# Substitutions in a nanobody against a baseplate wedge subunit

The target is a baseplate wedge subunit, or possibly one domain of it: MKEVNLYTGYIDKRDIPRVEDIVSDMINLYSEPPVLAEKIRDALYHAFFRVYIVDVIKHDRSVTNEDYDYEIRVEEASPTHVNFNTYGKFY

The starting binder is a 120-residue nanobody: EVQLVESGGGLVQPGGSLRLSCTTSTSLSSLNVVGWYRQAPGKQRELVASIFSWGYPLYADSMKGRFTISRDNARNTVFLEMNNLTTEDTAVYYCNAGRRTGRYSADKYWGQGTQVTVSS

Folding the sequences together gives this model.
Amino acid sequence: MKEVNLYTGYIDKRDIPRVEDIVSDMINLYSEPPVLAEKIRDALYHAFFRVYIVDVIKHDRSVTNEDYDYEIRVEEASPTHVNFNTYGKFY
Amino acid sequence: EVQLVESGGGLVQPGGSLRLSCTTSTSLSSLNVVGWYRQAPGKQRELVASIFSWGYPLYADSMKGRFTISRDNARNTVFLEMNNLTTEDTAVYYCNAGRRTGRYSADKYWGQGTQVTVSS
């Protein structure tokens, strides 16, 4: 069971639950920070058609006294970007 | 306690195609992700493709372009279409599913596997 600290920035509050679900989906398949960050970013682009900055820090809690296994930051790279017609063929 | 039943494996010649099916005992929409792993003799089990409940497919880099994963919620079935098969695709293919149990945790379920053999 993973302890995760998720920080979100420049994201519409109505979208945060879906962002959290997508992060959860990726972290259940990938563990290494560079790969996990890439998969989260790609999944968010697929879901929202927006570019996100994703940073992942992984802690080895067996040798450190951190409260979390992961600290993850997700921010929209262009918060004023208009999101239209980039979702699927019939969005 | 989710049961996963694979079918569609078999013997095929190089260049051929197969479609694998994975039928779930529970509603497919209640599973966050369903996908396929494979294990060749002497090799570690590796991810082939997954599809999430919200429709997003993921492929291992080496399979992209040759394999297509899809889902049919009405039949509680996930499909893997495999094209242009080579002998290196010979493996047991396992259906795998995840059901979220907490914010960042999931129960995982495995099928019994179906053999795919690519041989001339």
């Amino acid at each position: 069971m993973k302890e995760v600290n998720l920080y979100t920035g420049y994201i519409d509050k109505r979208d945060i639950p879906r962002v959290e679900d997508i992060v959860s989906d990726m972290i259940n398949l990938y563990s290494e920070p560079p790969v996990l960050a890439e998969k989260i970013r790609d999944a968010l682009y697929h879901a929202f058609f927006r570019v996100y900055i994703v940073d992942v820090i992984k802690h080895d809690r067996s040798v450190t006294n951190e409260d979390y296994d992961y600290e993850i930051r997700v921010e929209e790279a262009s918060p004023t970007h208009v999101n239209f017609n980039t979702y699927g063929k019939f969005y | 306690e989710v049961q996963l039943v694979e079918s569609g494996g078999g013997l095929v010649q190089p260049g051929g195609s197969l479609r694998l099916s994975c039928t779930t005992s529970t509603s497919l929409s209640s599973l966050n992700v369903v996908g396929w792993y494979r294990q060749a003799p002497g090799k570690q089990r590796e991810l082939v493709a997954s599809i999430f409940s919200w429709g997003y497919p993921l492929y291992a880099d080496s399979m992209k372009g040759r394999f297509t994963i899809s889902r049919d919620n009405a039949r509680n079935t996930v499909f893997l279409e495999m094209n242009n098969l080579t002998t290196e695709d010979t493996a047991v293919y396992y259906c795998n599913a995840g059901r979220r149990t907490g914010r960042y945790s999931a129960d995982k379920y495995w099928g019994q596997g179906t053999q795919v053999t690519v041989s001339s």

The site is mostly helical, covering parts of target R18–Y30 and E38–A47, along with the target's N-terminal loop and strand. Numbering runs sequentially along each chain rather than following an antibody scheme. All structures and binding effects here are model predictions, not experimental findings. Each mutant is compared with the parent, the best design so far.

## W54F

Would W54F outcompete the parent? No, it is predicted to lose badly. In CDR2, tryptophan lies against target I22, A43, H46 and A47 and hydrogen-bonds to D25. The mutant finds no reliable pose, perhaps because phenylalanine is smaller and lacks the indole NH.

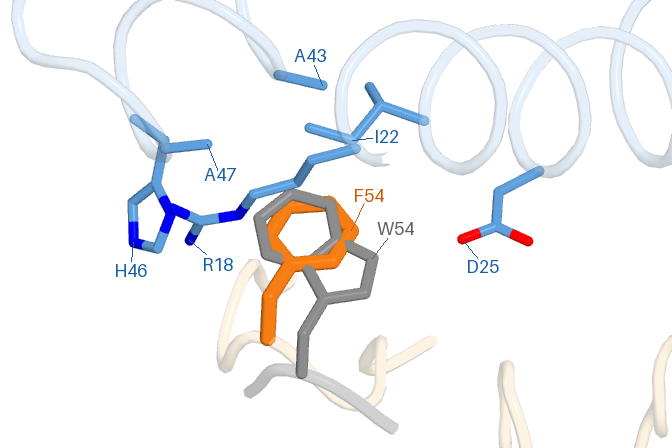
W54F, old side chain gray and new orange, with target I22, D25, A43, H46 and A47 in blue. Here and below, any dashes link polar atoms that lie close in one sampled model; the description keeps to bonds found in a majority of the models.

## R100S

Is the nanobody a worse binder after R100S? Yes, predicted binding is worse. This CDR3 arginine forms salt bridges with target D21 and D25 and hydrogen bonds with S24 and the D21 backbone. Serine keeps no lasting contact, probably lacking both the reach and the charge.

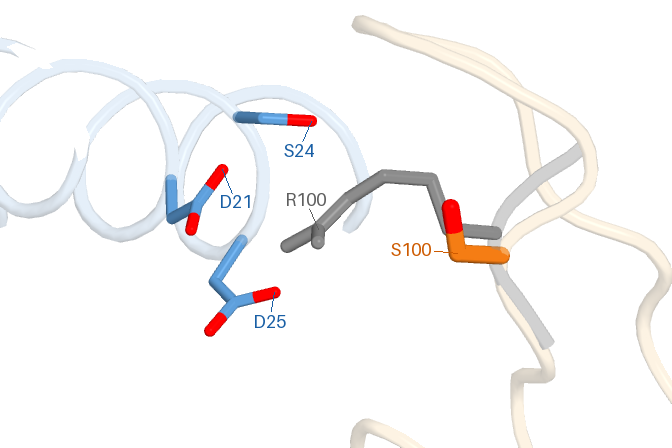
R100S with target D21, S24 and D25.

## L58D + G98Q

After L58D + G98Q, is binding more or less avid? More avid, the model suggests. In CDR2, leucine rests on target M26 and Y30, whereas aspartate hydrogen-bonds to Y30 and forms a salt bridge with K39. In CDR3, glutamine brushes target N28 and L29, where glycine had no stable contact.

Binder L47 also gains target Y30, and binder Y59's backbone bonds to K39, though binder W54, R100 and K108 each lose a hydrogen bond. The charge pairing may help, but neither substitution is tested alone. Both carry forward.

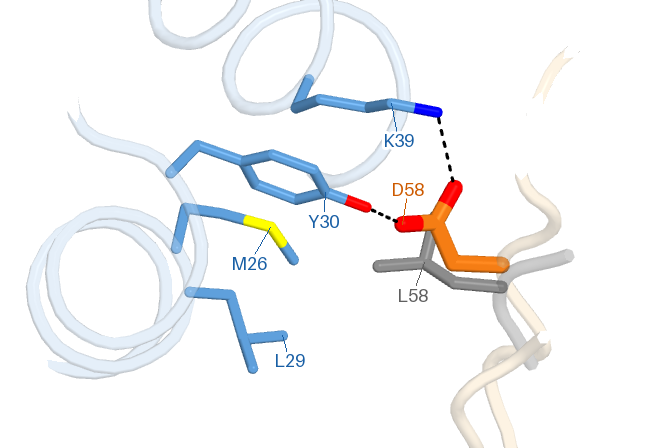
L58D with target M26, L29, Y30 and K39.

## F52Y + R103K

True or false: F52Y + R103K would outperform the parent. False, it is predicted to underperform. CDR2 tyrosine keeps phenylalanine's contacts with target D25, M26 and L29. CDR3 lysine forms a salt bridge with target E20, which arginine only grazed. These contacts do not explain the decline.

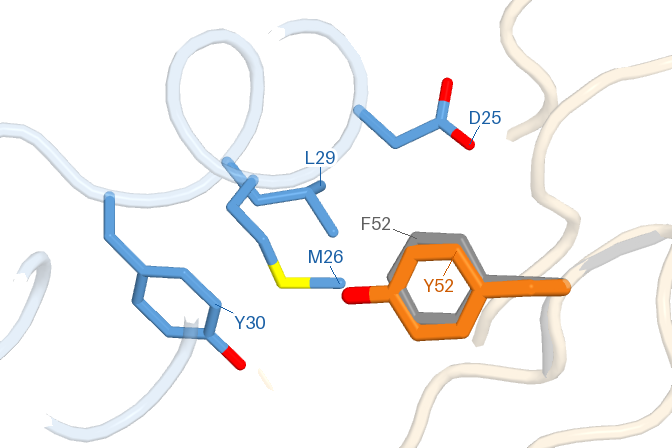
F52Y with target D25, M26, L29 and Y30.

## F52L + R100P

Would you expect F52L + R100P to help engagement? No, it should hinder it severely, and no dependable pose emerges. Leucine removes the ring against target D25, M26 and L29, while proline removes the charge paired with target D21 and restricts the loop. Either could be responsible.

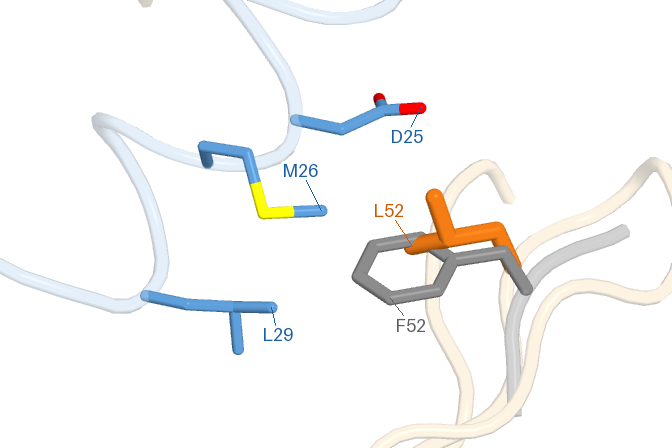
F52L with target D25, M26 and L29.

## Y56N

Would Y56N beat the parent to the target? No, it is expected to fall far behind. This CDR2 tyrosine covers target M26, A43 and H46. Small, polar asparagine presumably cannot replace that surface, and the model cannot place the mutant with confidence.

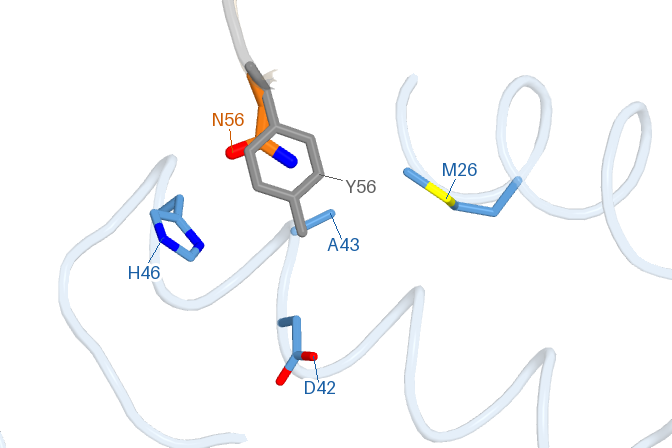
Y56N with target M26, D42, A43 and H46.

## Y59K + Y104N

Does Y59K + Y104N make a worse binder? Yes, by prediction it does. CDR2 position 59 loses its backbone hydrogen bond to target K39. In CDR3, Y104 lies on target V4, S24 and I27; asparagine keeps I27, meets M1, K2 and Y91, and bonds to the K2 backbone. Binder W54 and R100 regain hydrogen bonds, but apparently these gains do not cover the losses.

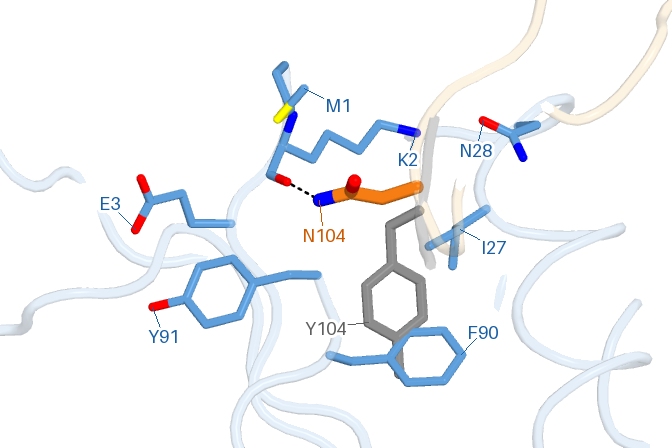
Y104N with target M1, K2, I27 and Y91.

## W54I + Y56L

Is binding more or less avid after W54I + Y56L? Far less avid, the model indicates. Both branched side chains still touch target A43 and H46, and I54 adds a backbone bond to H46, but their contacts with I22, A47 and M26 disappear. Binder L47 and Y59 lose contacts too. Hydrophobicity alone seems a poor replacement for broad rings.

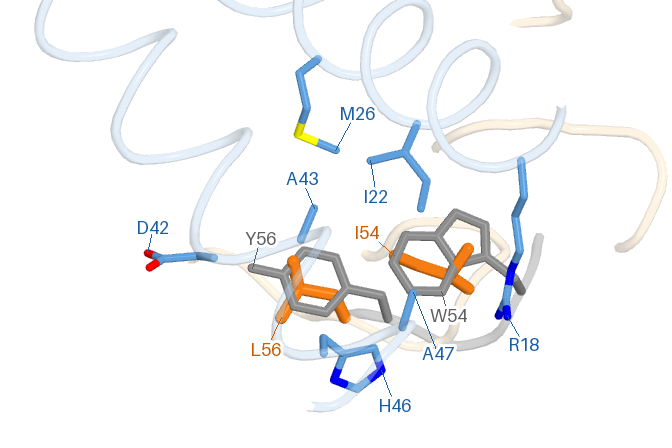
W54I + Y56L with target I22, M26, A43, H46 and A47.

## V33R

True or false: V33R would outperform the parent. True, it is predicted to bind better. CDR1 valine hardly reaches target L29, while arginine packs against it, probably using its long hydrocarbon stem. Binder L47 also gains L29 as F52 loses it, and binder W54 and R100 recover their bonds to target D25 and S24. V33R joins the parent.

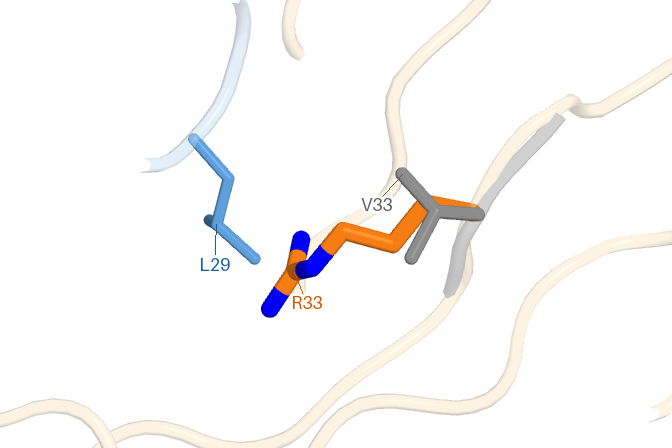
V33R with target L29.

## F52Y + Y104L

Should F52Y + Y104L help the binder engage? No, a large loss is predicted. Position 52 still touches target D25 and M26. Leucine at 104 keeps target V4 but trades S24 and I27 for K2 and E3, and binder A106 leaves target N28. Losing that helix contact may matter, though an effect of F52Y cannot be excluded.

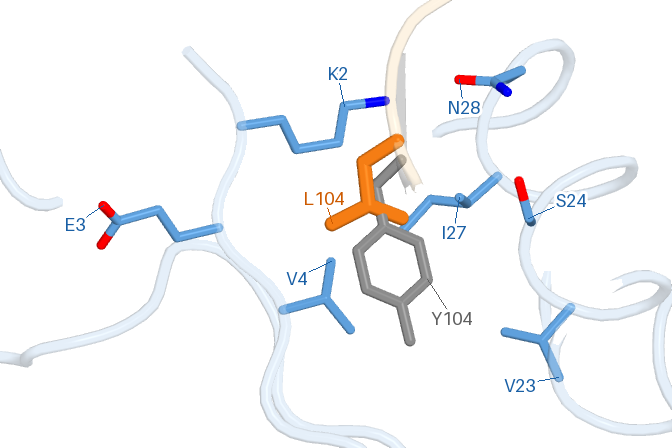
Y104L with target K2, E3, V4, S24 and I27.

## F52L + Y59F

Would F52L + Y59F outcompete the parent? No, it would plausibly lose by a wide margin, with no convincing pose predicted. Binder F52 lies on target D25 and M26, while Y59 bonds to target K39 through its backbone, which phenylalanine retains. That casts suspicion on F52L, without isolating it.

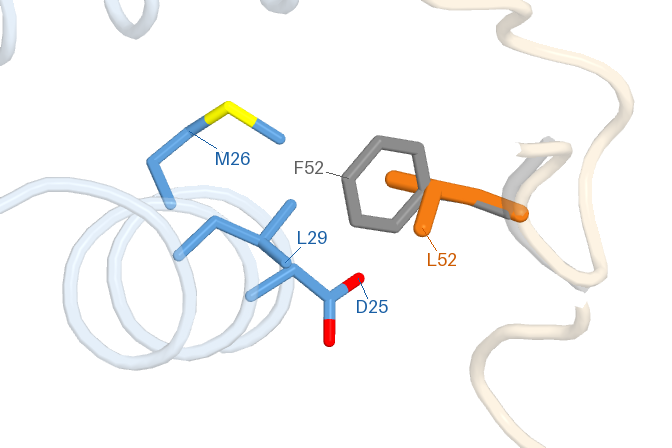
F52L with target D25, M26 and L29.

## W54N + A106Q

Is the binder worse after W54N + A106Q? Yes, much worse in the model. Asparagine only skims target H46 and A47, giving up tryptophan's contacts with I22, A43 and D25. CDR3 glutamine touches target N28 just as alanine does. Binder Q98, R100 and Y104 also lose contacts, but the missing indole is the likeliest cause.

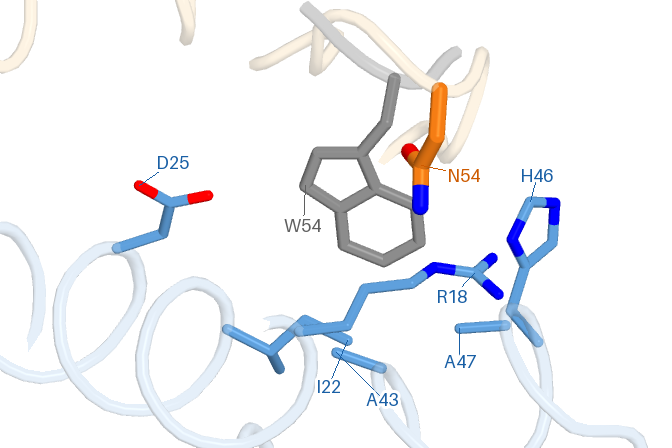
W54N with target I22, D25, A43, H46 and A47.

## R103H + Y104K

After R103H + Y104K, does avidity rise or fall? It is predicted to fall sharply. In this parent, R103 has a salt bridge to target E20 and a backbone bond to S24; histidine only touches and hydrogen-bonds to E20. Lysine at 104 abandons target V4, S24 and I27 for Y91. Binder W54, Q98 and R100 lose hydrogen bonds, suggesting a wider loosening.

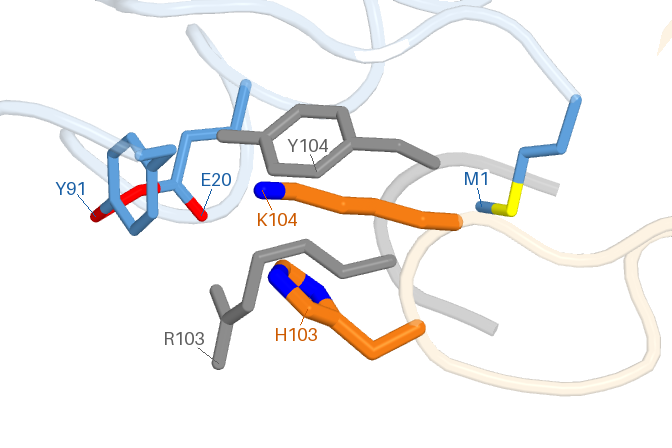
R103H + Y104K with target M1, E20 and Y91, the old binder laid onto the new pose.

## P57L + S105D

True or false: P57L + S105D would outperform the parent. True, predicted binding improves. CDR2 proline grazes target H46, and leucine holds no regular contact. CDR3 serine's backbone bonds to target N28, whereas aspartate rests on M1, bonds to the K2 backbone and forms a salt bridge with K2. Binder Y104 gains a backbone bond to K2 as well. This N-terminal grip plausibly explains the gain, though the substitutions arrive together. Both are kept.

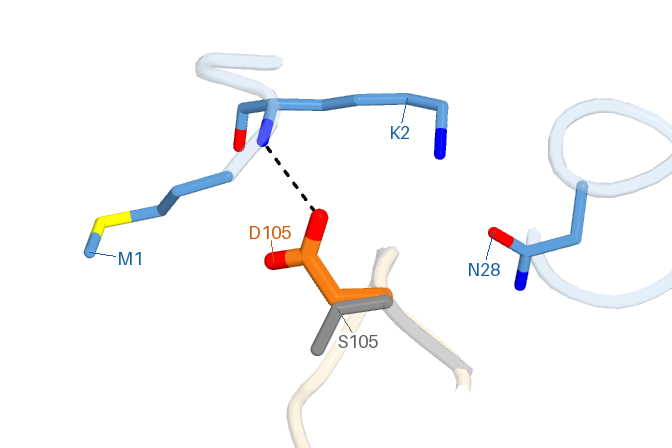
S105D with target M1, K2 and N28.

## Y104E + D105N

Would you expect Y104E + D105N to aid engagement? No, it should hinder it greatly. Glutamate keeps target V4 and I27 and bonds to the V4 backbone, but loses S24 and K2 and sits near negatively charged E3. Neutral asparagine keeps target M1 but loses both links to K2. Repulsion and the lost salt bridge may each contribute.

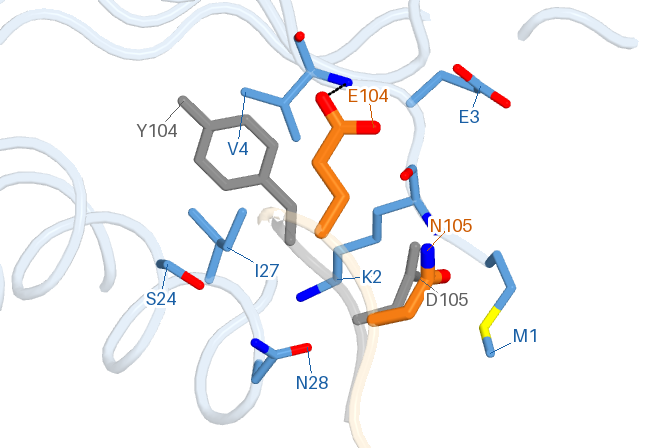
Y104E + D105N with target M1, K2, E3, V4, S24 and I27.

## R33Y + D58W

Would R33Y + D58W win against the parent? No, it is predicted to lose heavily. Tyrosine still packs against target L29, but tryptophan loses aspartate's bond to Y30 and salt bridge to K39. The pose shifts, and binder L47 leaves target L29 and Y30, perhaps displaced by the added bulk.

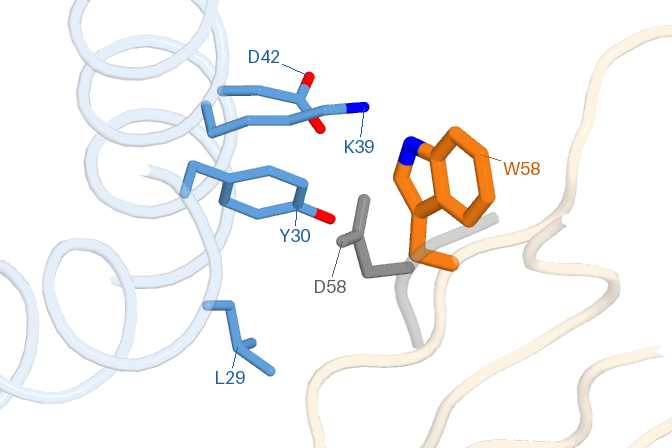
D58W with target L29, Y30, K39 and D42.

## What this target wants

The best design carries V33R + P57L + L58D + G98Q + S105D. It has a confidently modelled interface and is predicted to bind far better than the start: EVQLVESGGGLVQPGGSLRLSCTTSTSLSSLNRVGWYRQAPGKQRELVASIFSWGYLDYADSMKGRFTISRDNARNTVFLEMNNLTTEDTAVYYCNAQRRTGRYDADKYWGQGTQVTVSS

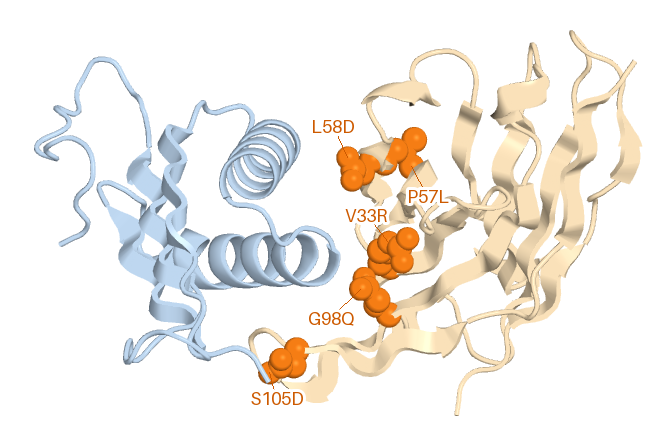
The final complex, target pale blue and binder pale orange, with side chains changed from the start as orange spheres.

The predictions favor large aromatics in CDR2: binder W54 and Y56 over the patch formed by target I22, M26, A43, H46 and A47. Around them they favor complementary charges, with binder R100 facing target D21 and D25, binder D58 facing K39, and binder D105 facing K2. A long side chain, binder R33, suits target L29, while binder Q98 lies against target N28.

Binder F52, on target D25 and M26, and Y104, on target V4, S24 and I27, also look worth keeping. Their evidence, like that for positions 58, 98 and 105, comes only from paired substitutions.

The predictions argue against shrinking the aromatics, stripping away the paired charges, placing an acid near target E3, or putting a bulky ring at binder position 58.